User: This site on an RNA-binding protein from Leptospiraceae sets aromatic and aliphatic side chains beside both acidic and basic ones. How does a nanobody suit a surface that is part oily and part charged?

Target: MSSLVAIDGFNLIYKFPETEELMYQNQLGKARAVVLEWIELYSKKKKNQTFHVFFDGKKEIASEVYQETFGKLHVYFSRERKADDLIKEFVRTQARPSDVQVVSSDKEIFFHAKKWGARPISSEEFAALILAETSPKKAEPDSEDYKDKKLGSEEMEYWKNLFRKGR

Starting nanobody: QVQLVESGGGLVQAGDSLRLSCAASGRTDSIDLMGWFRQAPGKERERVASINVIFGLTDYADSVKGRFTISRDNAKRTLYLQMNTLKPEDTAVYYCAARGRDGPIYWGQGTQVTVSS

The two are predicted to dock like this:
């Protein structure tokens, strides 16, 4: 049975030093592209999940919500509504909210998800999952026989540095 | 303040296809979820399929998965149900439903679908 992962896009962006720095430089498009690449790479190891990433702040779009794909990811942009309102609506309109994992550190989103029976996880925790699953030494191969091993402290630090390349 | 009118029902044979339509009118700008329900004689009304208006995500009852397809034409404000490989157990009155963001549920009058063996 497949599940859905609904991600507060900008909330997650701020949990990685590289994409946070891009936001400080007003490079929103690049920050979005980088975090979407990381989520897309992570998604390749999660065959029974669909990924839905929410951003706000595209006031120039013609419709209330514009959607596109990024690899296997579903990406949503709002014109006037906040991303948190879209995520709440996403959860509320599912036939089985318990199939939805919600990624955000925003308290209102987190508690709304719990109230509706969805499965919230903080953006910090999800960022750690991305780091652990996409490490070069721990990256899951396309082959079915590869199996993740526990990281040692030295390997974990090396892995984190690959994601923390500030520019 | 939302009116829903179903059409496309009828009598068909098992294995046939049928397409239901639901025209929505009135104050539809607050609708966030639409769907099809059915009620067979002596049974409770059950959800057949739903579609999220903004996100376009669909969900199906297990009994129709793979055979029925829900879709929506935003420009015409019309909801569709394509029913393929119909079985006698699909015989029911089919209802269009829409839910407002504030919680009200609107129903159509229903259209009869009868599948003979």
């Amino acid at each position: 049975m497949s599940s859905l992962v609904a991600i507060d896009g900008f909330n997650l962006i701020y949990k990685f030093p590289e994409t946070e720095e891009l936001m400080y430089q007003n490079q929103l498009g690049k920050a979005r592209a980088v975090v979407l690449e990381w989520i897309e790479l992570y998604s390749k190891k999660k065959k029974n999940q669909t990924f839905h990433v929410f951003f706000d702040g595209k006031k120039e779009i013609a419709s209330e919500v514009y959607q596109e794909t990024f690899g296997k990811l579903h990406v949503y942009f709002s014109r006037e509504r906040k991303a948190d309102d879209l995520i709440k609506e996403f959860v509320r309109t599912q036939a089985r909210p318990s199939d939805v994992q919600v990624v955000s550190s925003d308290k209102e989103i987190f508690f709304h998800a719990k109230k509706w029976g969805a499965r919230p996880i903080s953006s910090e925790e999800f960022a750690a999952l991305i780091l652990a699953e996409t490490s070069p030494k721990k990256a899951e191969p396309d082959s079915e026989d590869y199996k993740d091993k526990k990281l040692g402290s030295e390997e974990m630090e090396y892995w984190k540095n690959l994601f923390r390349k500030g520019r | 303040q939302v009116q829903l009118v179903e059409s496309g029902g009828g009598l068909v044979q098992a294995g046939d296809s049928l397409r239901l339509s639901c025209a929505a009118s009135g104050r539809t700008d607050s609708i966030d979820l639409m769907g099809w329900f059915r009620q067979a004689p002596g049974k409770e009304r059950e959800r057949v399929a739903s579609i999220n208006v903004i996100f376009g995500l669909t969900d199906y009852a297990d009994s129709v998965k793979g055979r029925f397809t829900i879709s929506r034409d935003n420009a015409k404000r019309t909801l569709y149900l394509q029913m393929n490989t119909l079985k006698p157990e699909d015989t029911a009155v089919y209802y269009c439903a829409a839910r407002g963001r504030d919680g009200p549920i609107y129903w159509g009058q229903g259209t009869q679908v009868t599948v003979s063996s």

Model: It has to cover the nonpolar surface without stranding charges or crowding the interface. Every structure and binding outcome here is computed, not measured. Numbering runs sequentially along each chain, with no antibody scheme, and each design is compared with the parent, the best design so far.

User: The binder's L57, in CDR2, rests against target H52 and F90. Does L57W weaken the interaction?

Model: Yes, it is predicted to weaken greatly, and no reliable binding arrangement emerges. The rigid indole is probably too bulky for the space between those rings.

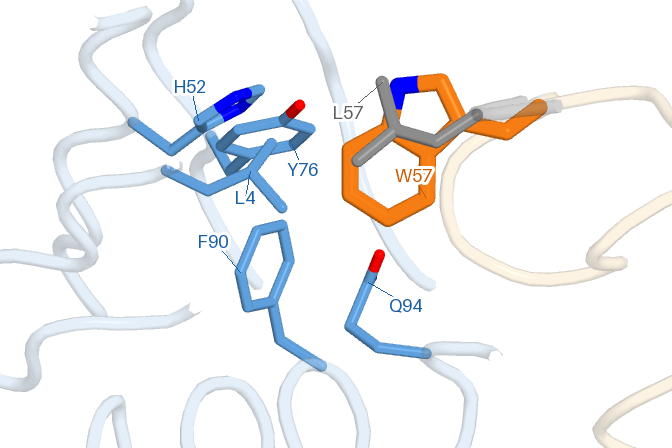
L57W near target H52 and F90, with the old side chain gray, the new one orange and target residues blue. Each close-up shows one of several predicted models, with close polar atoms joined by dashes; the discussion ignores those that don't recur across predictions.

User: Binder F55, also in CDR2, sits among target F54, Y76, L86, E89 and F90. Does F55I compromise recognition?

Model: Yes, predicted recognition suffers severely, with no convincing pose. Isoleucine is hydrophobic too, but a short, branched chain probably cannot replace a flat ring in this aromatic pocket.

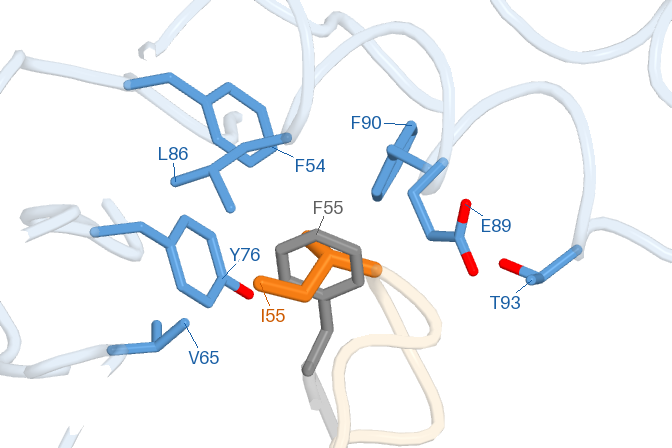
F55I among target F54, Y76, L86 and F90.

User: In CDR1, binder D32 forms a salt bridge with target R92, touches T93 and lies near the like-charged E89. Does D32Y leave affinity intact?

Model: No, predicted affinity drops steeply, and the binder has no dependable placement. Tyrosine removes the charge that pairs with R92 and adds bulk, either of which could be responsible.

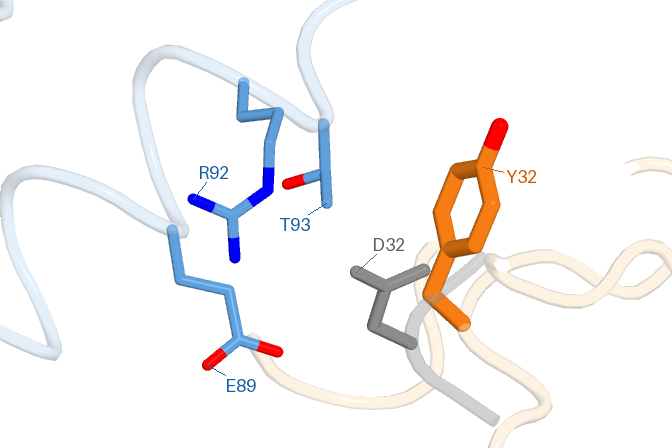
D32Y beside target E89, R92 and T93.

User: Back at the binder's F55, in its largely aromatic pocket, which way would F55W move binding?

Model: Downward, by the prediction, and the pose is uncertain. The penalty is milder than with isoleucine, suggesting that aromatic character helps but the larger ring fits less well than phenylalanine.

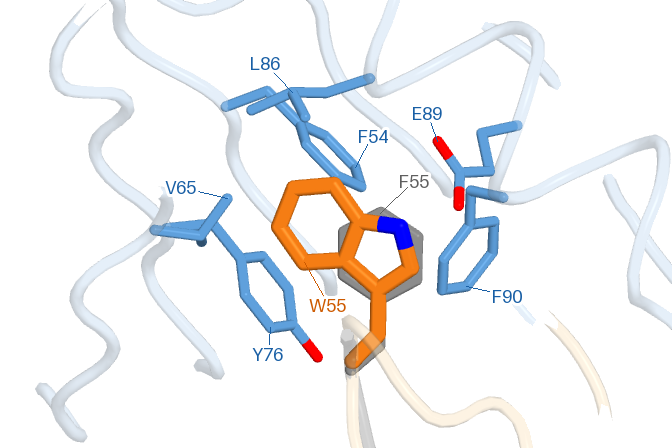
F55W laid onto the earlier design's pose, with target F54, Y76 and F90.

User: The binder's I54, in CDR2, contacts only target V65. Should I54K bind worse than the parent?

Model: No, it is expected to bind better, and it becomes the parent. The pose shifts, and lysine keeps the V65 contact, lies along target L86 and E89, and forms salt bridges with E64 and E89. Binder R101 also moves clear of the like-charged target R81. The gain plausibly comes from giving those acids a polar partner.

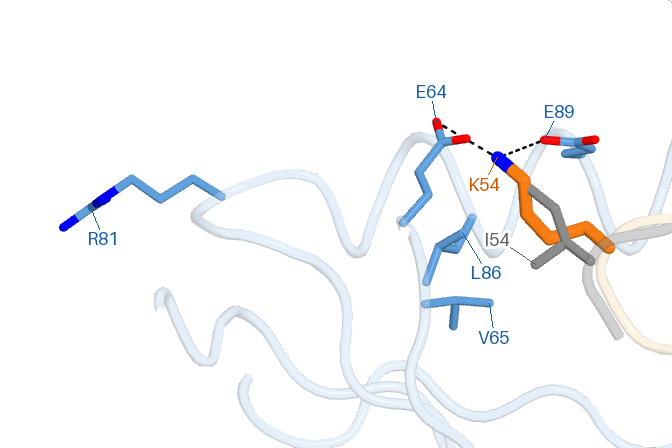
I54K with target E64, V65, L86 and E89.

User: Binder D32 pairs with target R92, next to E89 and T93. After D32E, does the binder hold on more or less avidly?

Model: Far more avidly, the prediction says, so E32 is carried forward alongside K54. Glutamate keeps the R92 salt bridge and now rests against E89 despite their shared charge, while the T93 contact goes. As the pose adjusts, binder R101 meets target R92 and binder R99 is no longer close to that positive charge. The extra methylene probably lets the acid reach its partner from a better binder position.

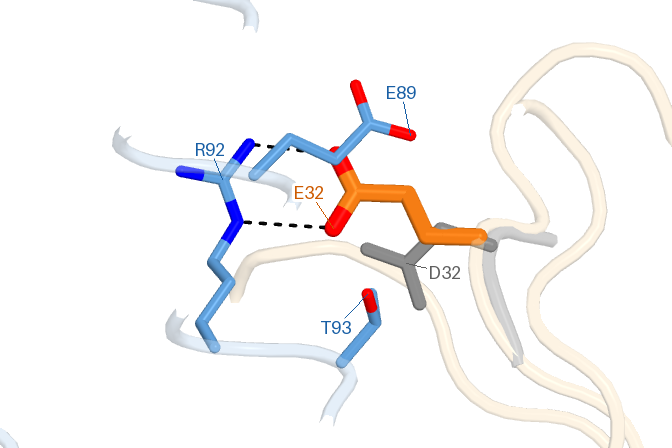
D32E beside target E89, R92 and T93.

User: In this parent, binder F55 still touches target F54, Y76, L86, E89 and F90. Does F55L weaken the interaction?

Model: Yes, the modelled interaction is much weaker, with no credible pose. Leucine fares as isoleucine does, so the trouble seems to be the missing ring more than where the chain branches.

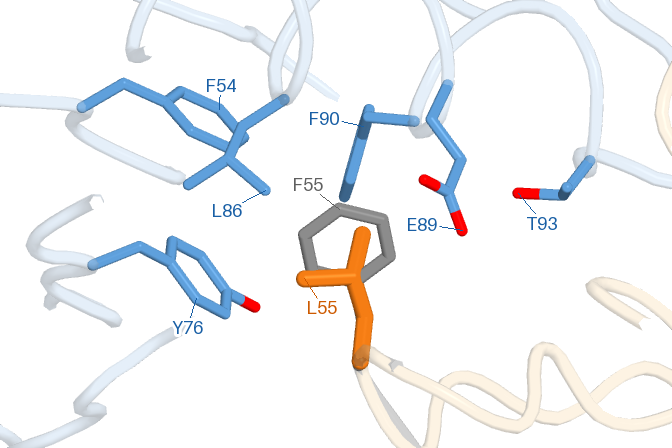
F55L laid onto the earlier design's pose, with target F54, Y76 and F90.

User: Binder K54 bridges to target E64 and E89 and touches V65, while P104 in CDR3 has no steady target contact. Do K54N and P104S together compromise recognition?

Model: No, predicted recognition improves, and the new parent carries both along with E32. Asparagine keeps V65 and trades the salt bridges for a hydrogen bond to E89, while S104 makes no lasting contact either. The pose shifts, bringing binder E32 onto target T93 and ending binder R101's packing against R92. Position 54 apparently needs no positive charge, but the gain could come from either replacement, since losing a proline may reshape the loop.

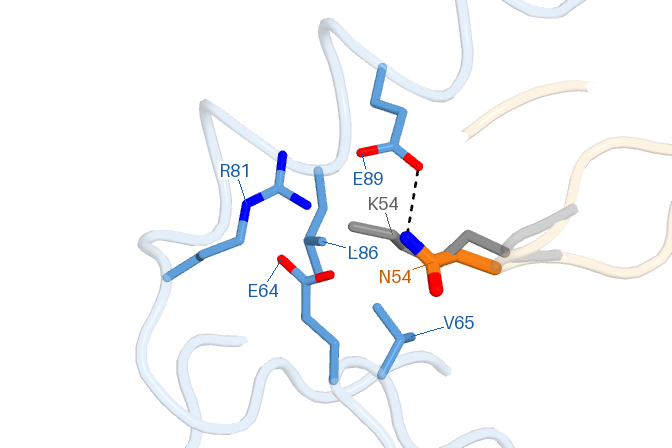
K54N with target E64, V65 and E89.

User: Binder L57 touches target H52 and F90. Binder R101, in CDR3, now forms salt bridges with target E64 and E89, close to the positive R81 and R92. Do L57I and R101N leave affinity intact?

Model: Yes, predicted affinity is about the same, and the parent stays. I57 keeps F90 but loses H52, N101 only grazes R92, and binder A97 gains a contact with target F163. Removing the arginine may shed about as much repulsion as attraction, though the two replacements could also mask each other.

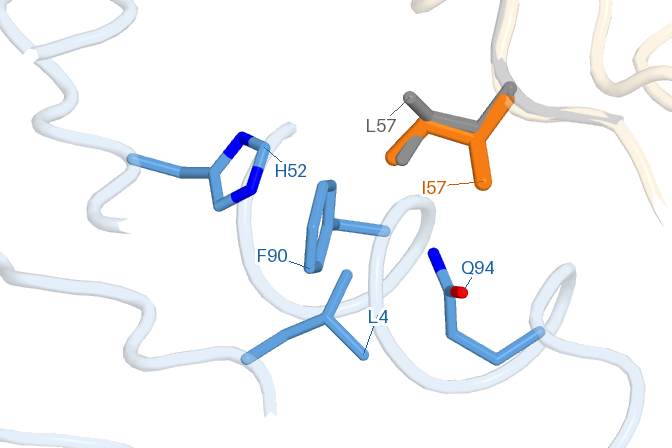
L57I near target H52 and F90, with the old binder laid onto the new pose.

User: The binder's N52, in CDR2, lies against target T93 and hydrogen-bonds to it. In what direction, if any, would N52Y move binding?

Model: Sharply downward, as computed, leaving no trustworthy pose. A large ring probably cannot fit so close to the target helix or reproduce the small amide's hydrogen bond.

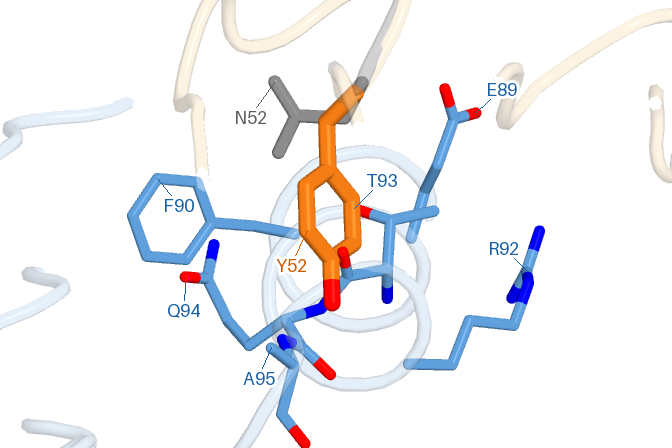
N52Y laid onto the earlier design's pose, near target R92, T93 and Q94.

User: Binder N54 touches target V65 and hydrogen-bonds to E89, and binder R101 pairs with E64 and E89. Should a design with N54R and R101D bind worse than the parent?

Model: Yes, it is predicted to bind worse. R54 touches V65 and L86 and forms a salt bridge with E89, but approaches the positive target R81. D101 just brushes R92, and binder E32 loses T93. Repulsion from R81 could be the cost, as could putting an acid where arginine met two acids; the pair cannot be separated.

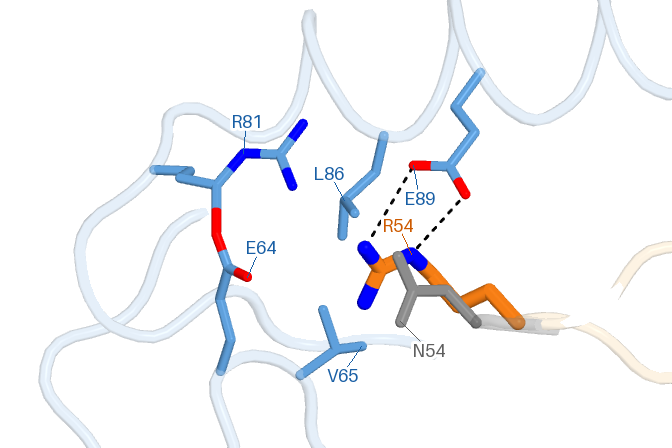
N54R with target V65, R81, L86 and E89.

User: Binder E32 lies against target E89, R92 and T93, with a salt bridge to R92. After E32D, is binding more or less avid?

Model: Less avid, according to the prediction. Aspartate retains the salt bridge and the T93 contact but no longer nestles against E89 and R92. The charge is unchanged, which supports the idea that length matters here.

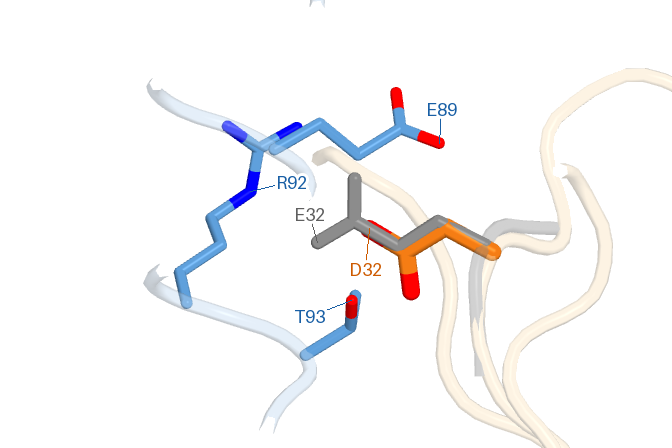
E32D beside target E89, R92 and T93.

User: Binder D29, in CDR1, has no steady target contact, and F55 now touches target F54, Y76, E89 and F90. Do D29N and F55W weaken the interaction?

Model: Yes, the computed interaction is weaker. N29 still makes no stable contact, while W55 keeps the pocket contacts and adds L86, so the contacts alone do not explain the loss. Tryptophan is the likelier cause, given its earlier result alone, but D29N may contribute.

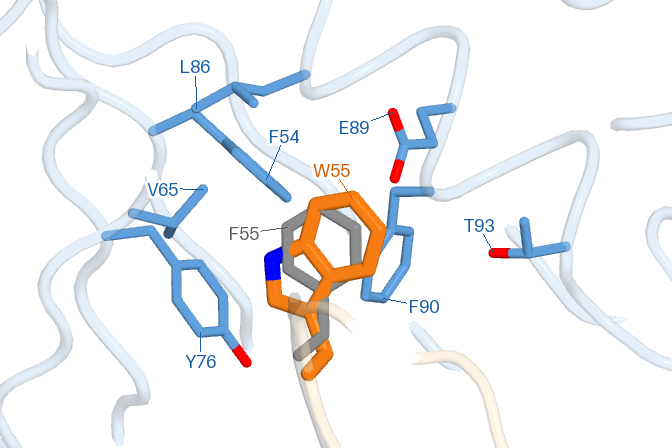
F55W among target F54, Y76, L86 and F90.

User: With binder F55 against those same target rings and E89, does F55D compromise recognition?

Model: Yes, predicted recognition is badly compromised, and no reliable pose remains. Aspartate would leave the pocket underfilled and bury a negative charge near E89, both likely to be costly.

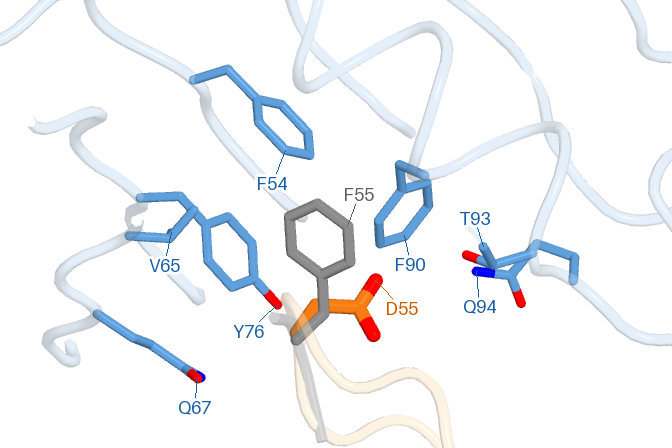
F55D laid onto the earlier design's pose, with target F54, Y76 and F90.

User: Binder R101 sits between attraction to target E64 and E89 and repulsion from R81 and R92. Does R101S alone leave affinity intact?

Model: Yes, modelled affinity is essentially unchanged, so the parent is kept. Serine loses both salt bridges and makes only glancing contact with R92. Those bridges seem to bring little net benefit amid the neighboring positive charges.

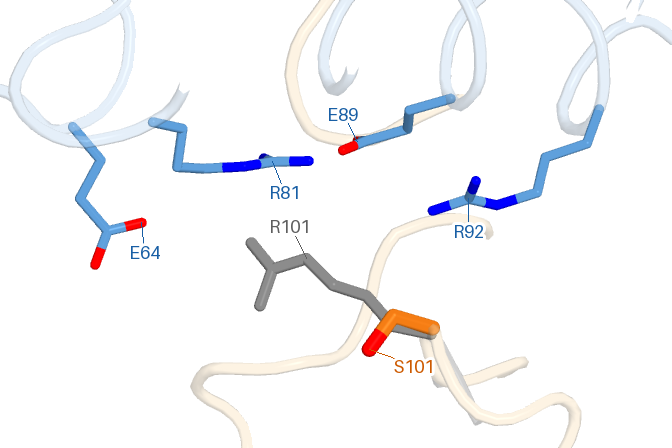
R101S with target E64, R81, E89 and R92.

User: Binder L57 contacts target H52 and F90. Which way, if any, would L57M move binding?

Model: In neither direction, as predicted, and leucine stays. Methionine keeps both contacts and extends to target L4 and Q94. Its flexible chain probably fits where tryptophan does not, but the added contacts bring no evident gain.

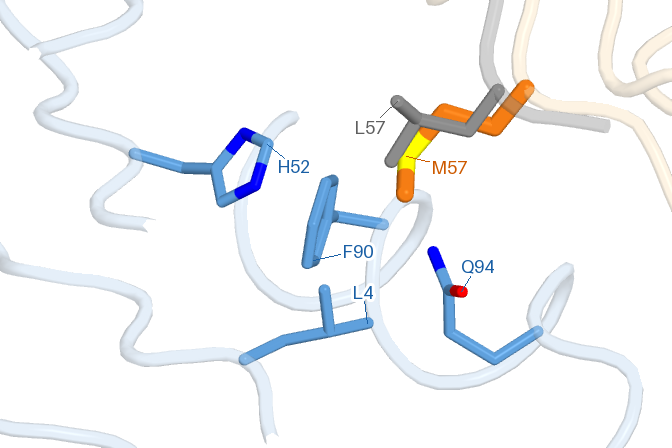
L57M with target L4, H52, F90 and Q94.

User: Which design is best overall?

Model: The one carrying D32E, I54N and P104S relative to the start. It is predicted to bind far better than the starting nanobody, with a confidently modelled interface.

Final nanobody: QVQLVESGGGLVQAGDSLRLSCAASGRTDSIELMGWFRQAPGKERERVASINVNFGLTDYADSVKGRFTISRDNAKRTLYLQMNTLKPEDTAVYYCAARGRDGSIYWGQGTQVTVSS

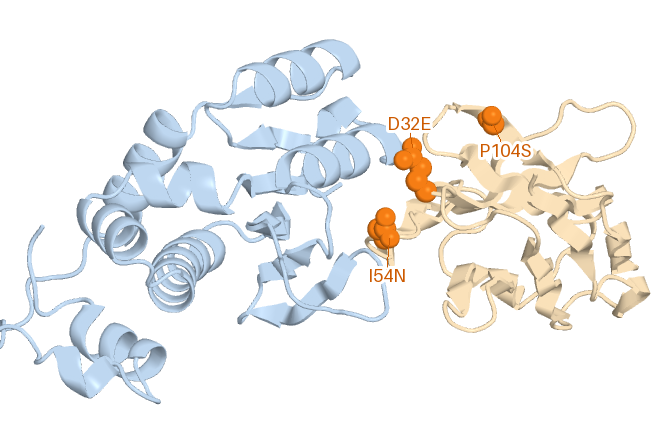
The final complex, with the target pale blue, the binder pale orange and side chains that differ from the start as orange spheres.

User: What does this target want from a binder?

Model: The predictions favor phenylalanine at binder position 55, set among target F54, Y76 and F90, and an acid at 32 to pair with target R92, with glutamate ahead of aspartate. Binder 52 suits a small hydrogen-bonding side chain facing target T93. Binder 57 suits a medium-sized hydrophobic one against target F90, whether leucine, methionine or apparently isoleucine.

At binder 54, they favor a polar partner for target E89: lysine improves on isoleucine, and asparagine, in company with S104, does better still. Binder 101 can give up its salt bridges at little predicted cost. The binder's L33 against target T93, D59 paired with R96, and R99 bonded to the backbone of R92 complete the interface, though their importance is untested.

The predictions argue against large rings at binder 32, 52 and 57, against aliphatic, acidic or larger aromatic replacements at 55, and against combining R54 with D101. On this surface, extra contacts or salt bridges do not by themselves mean stronger predicted binding.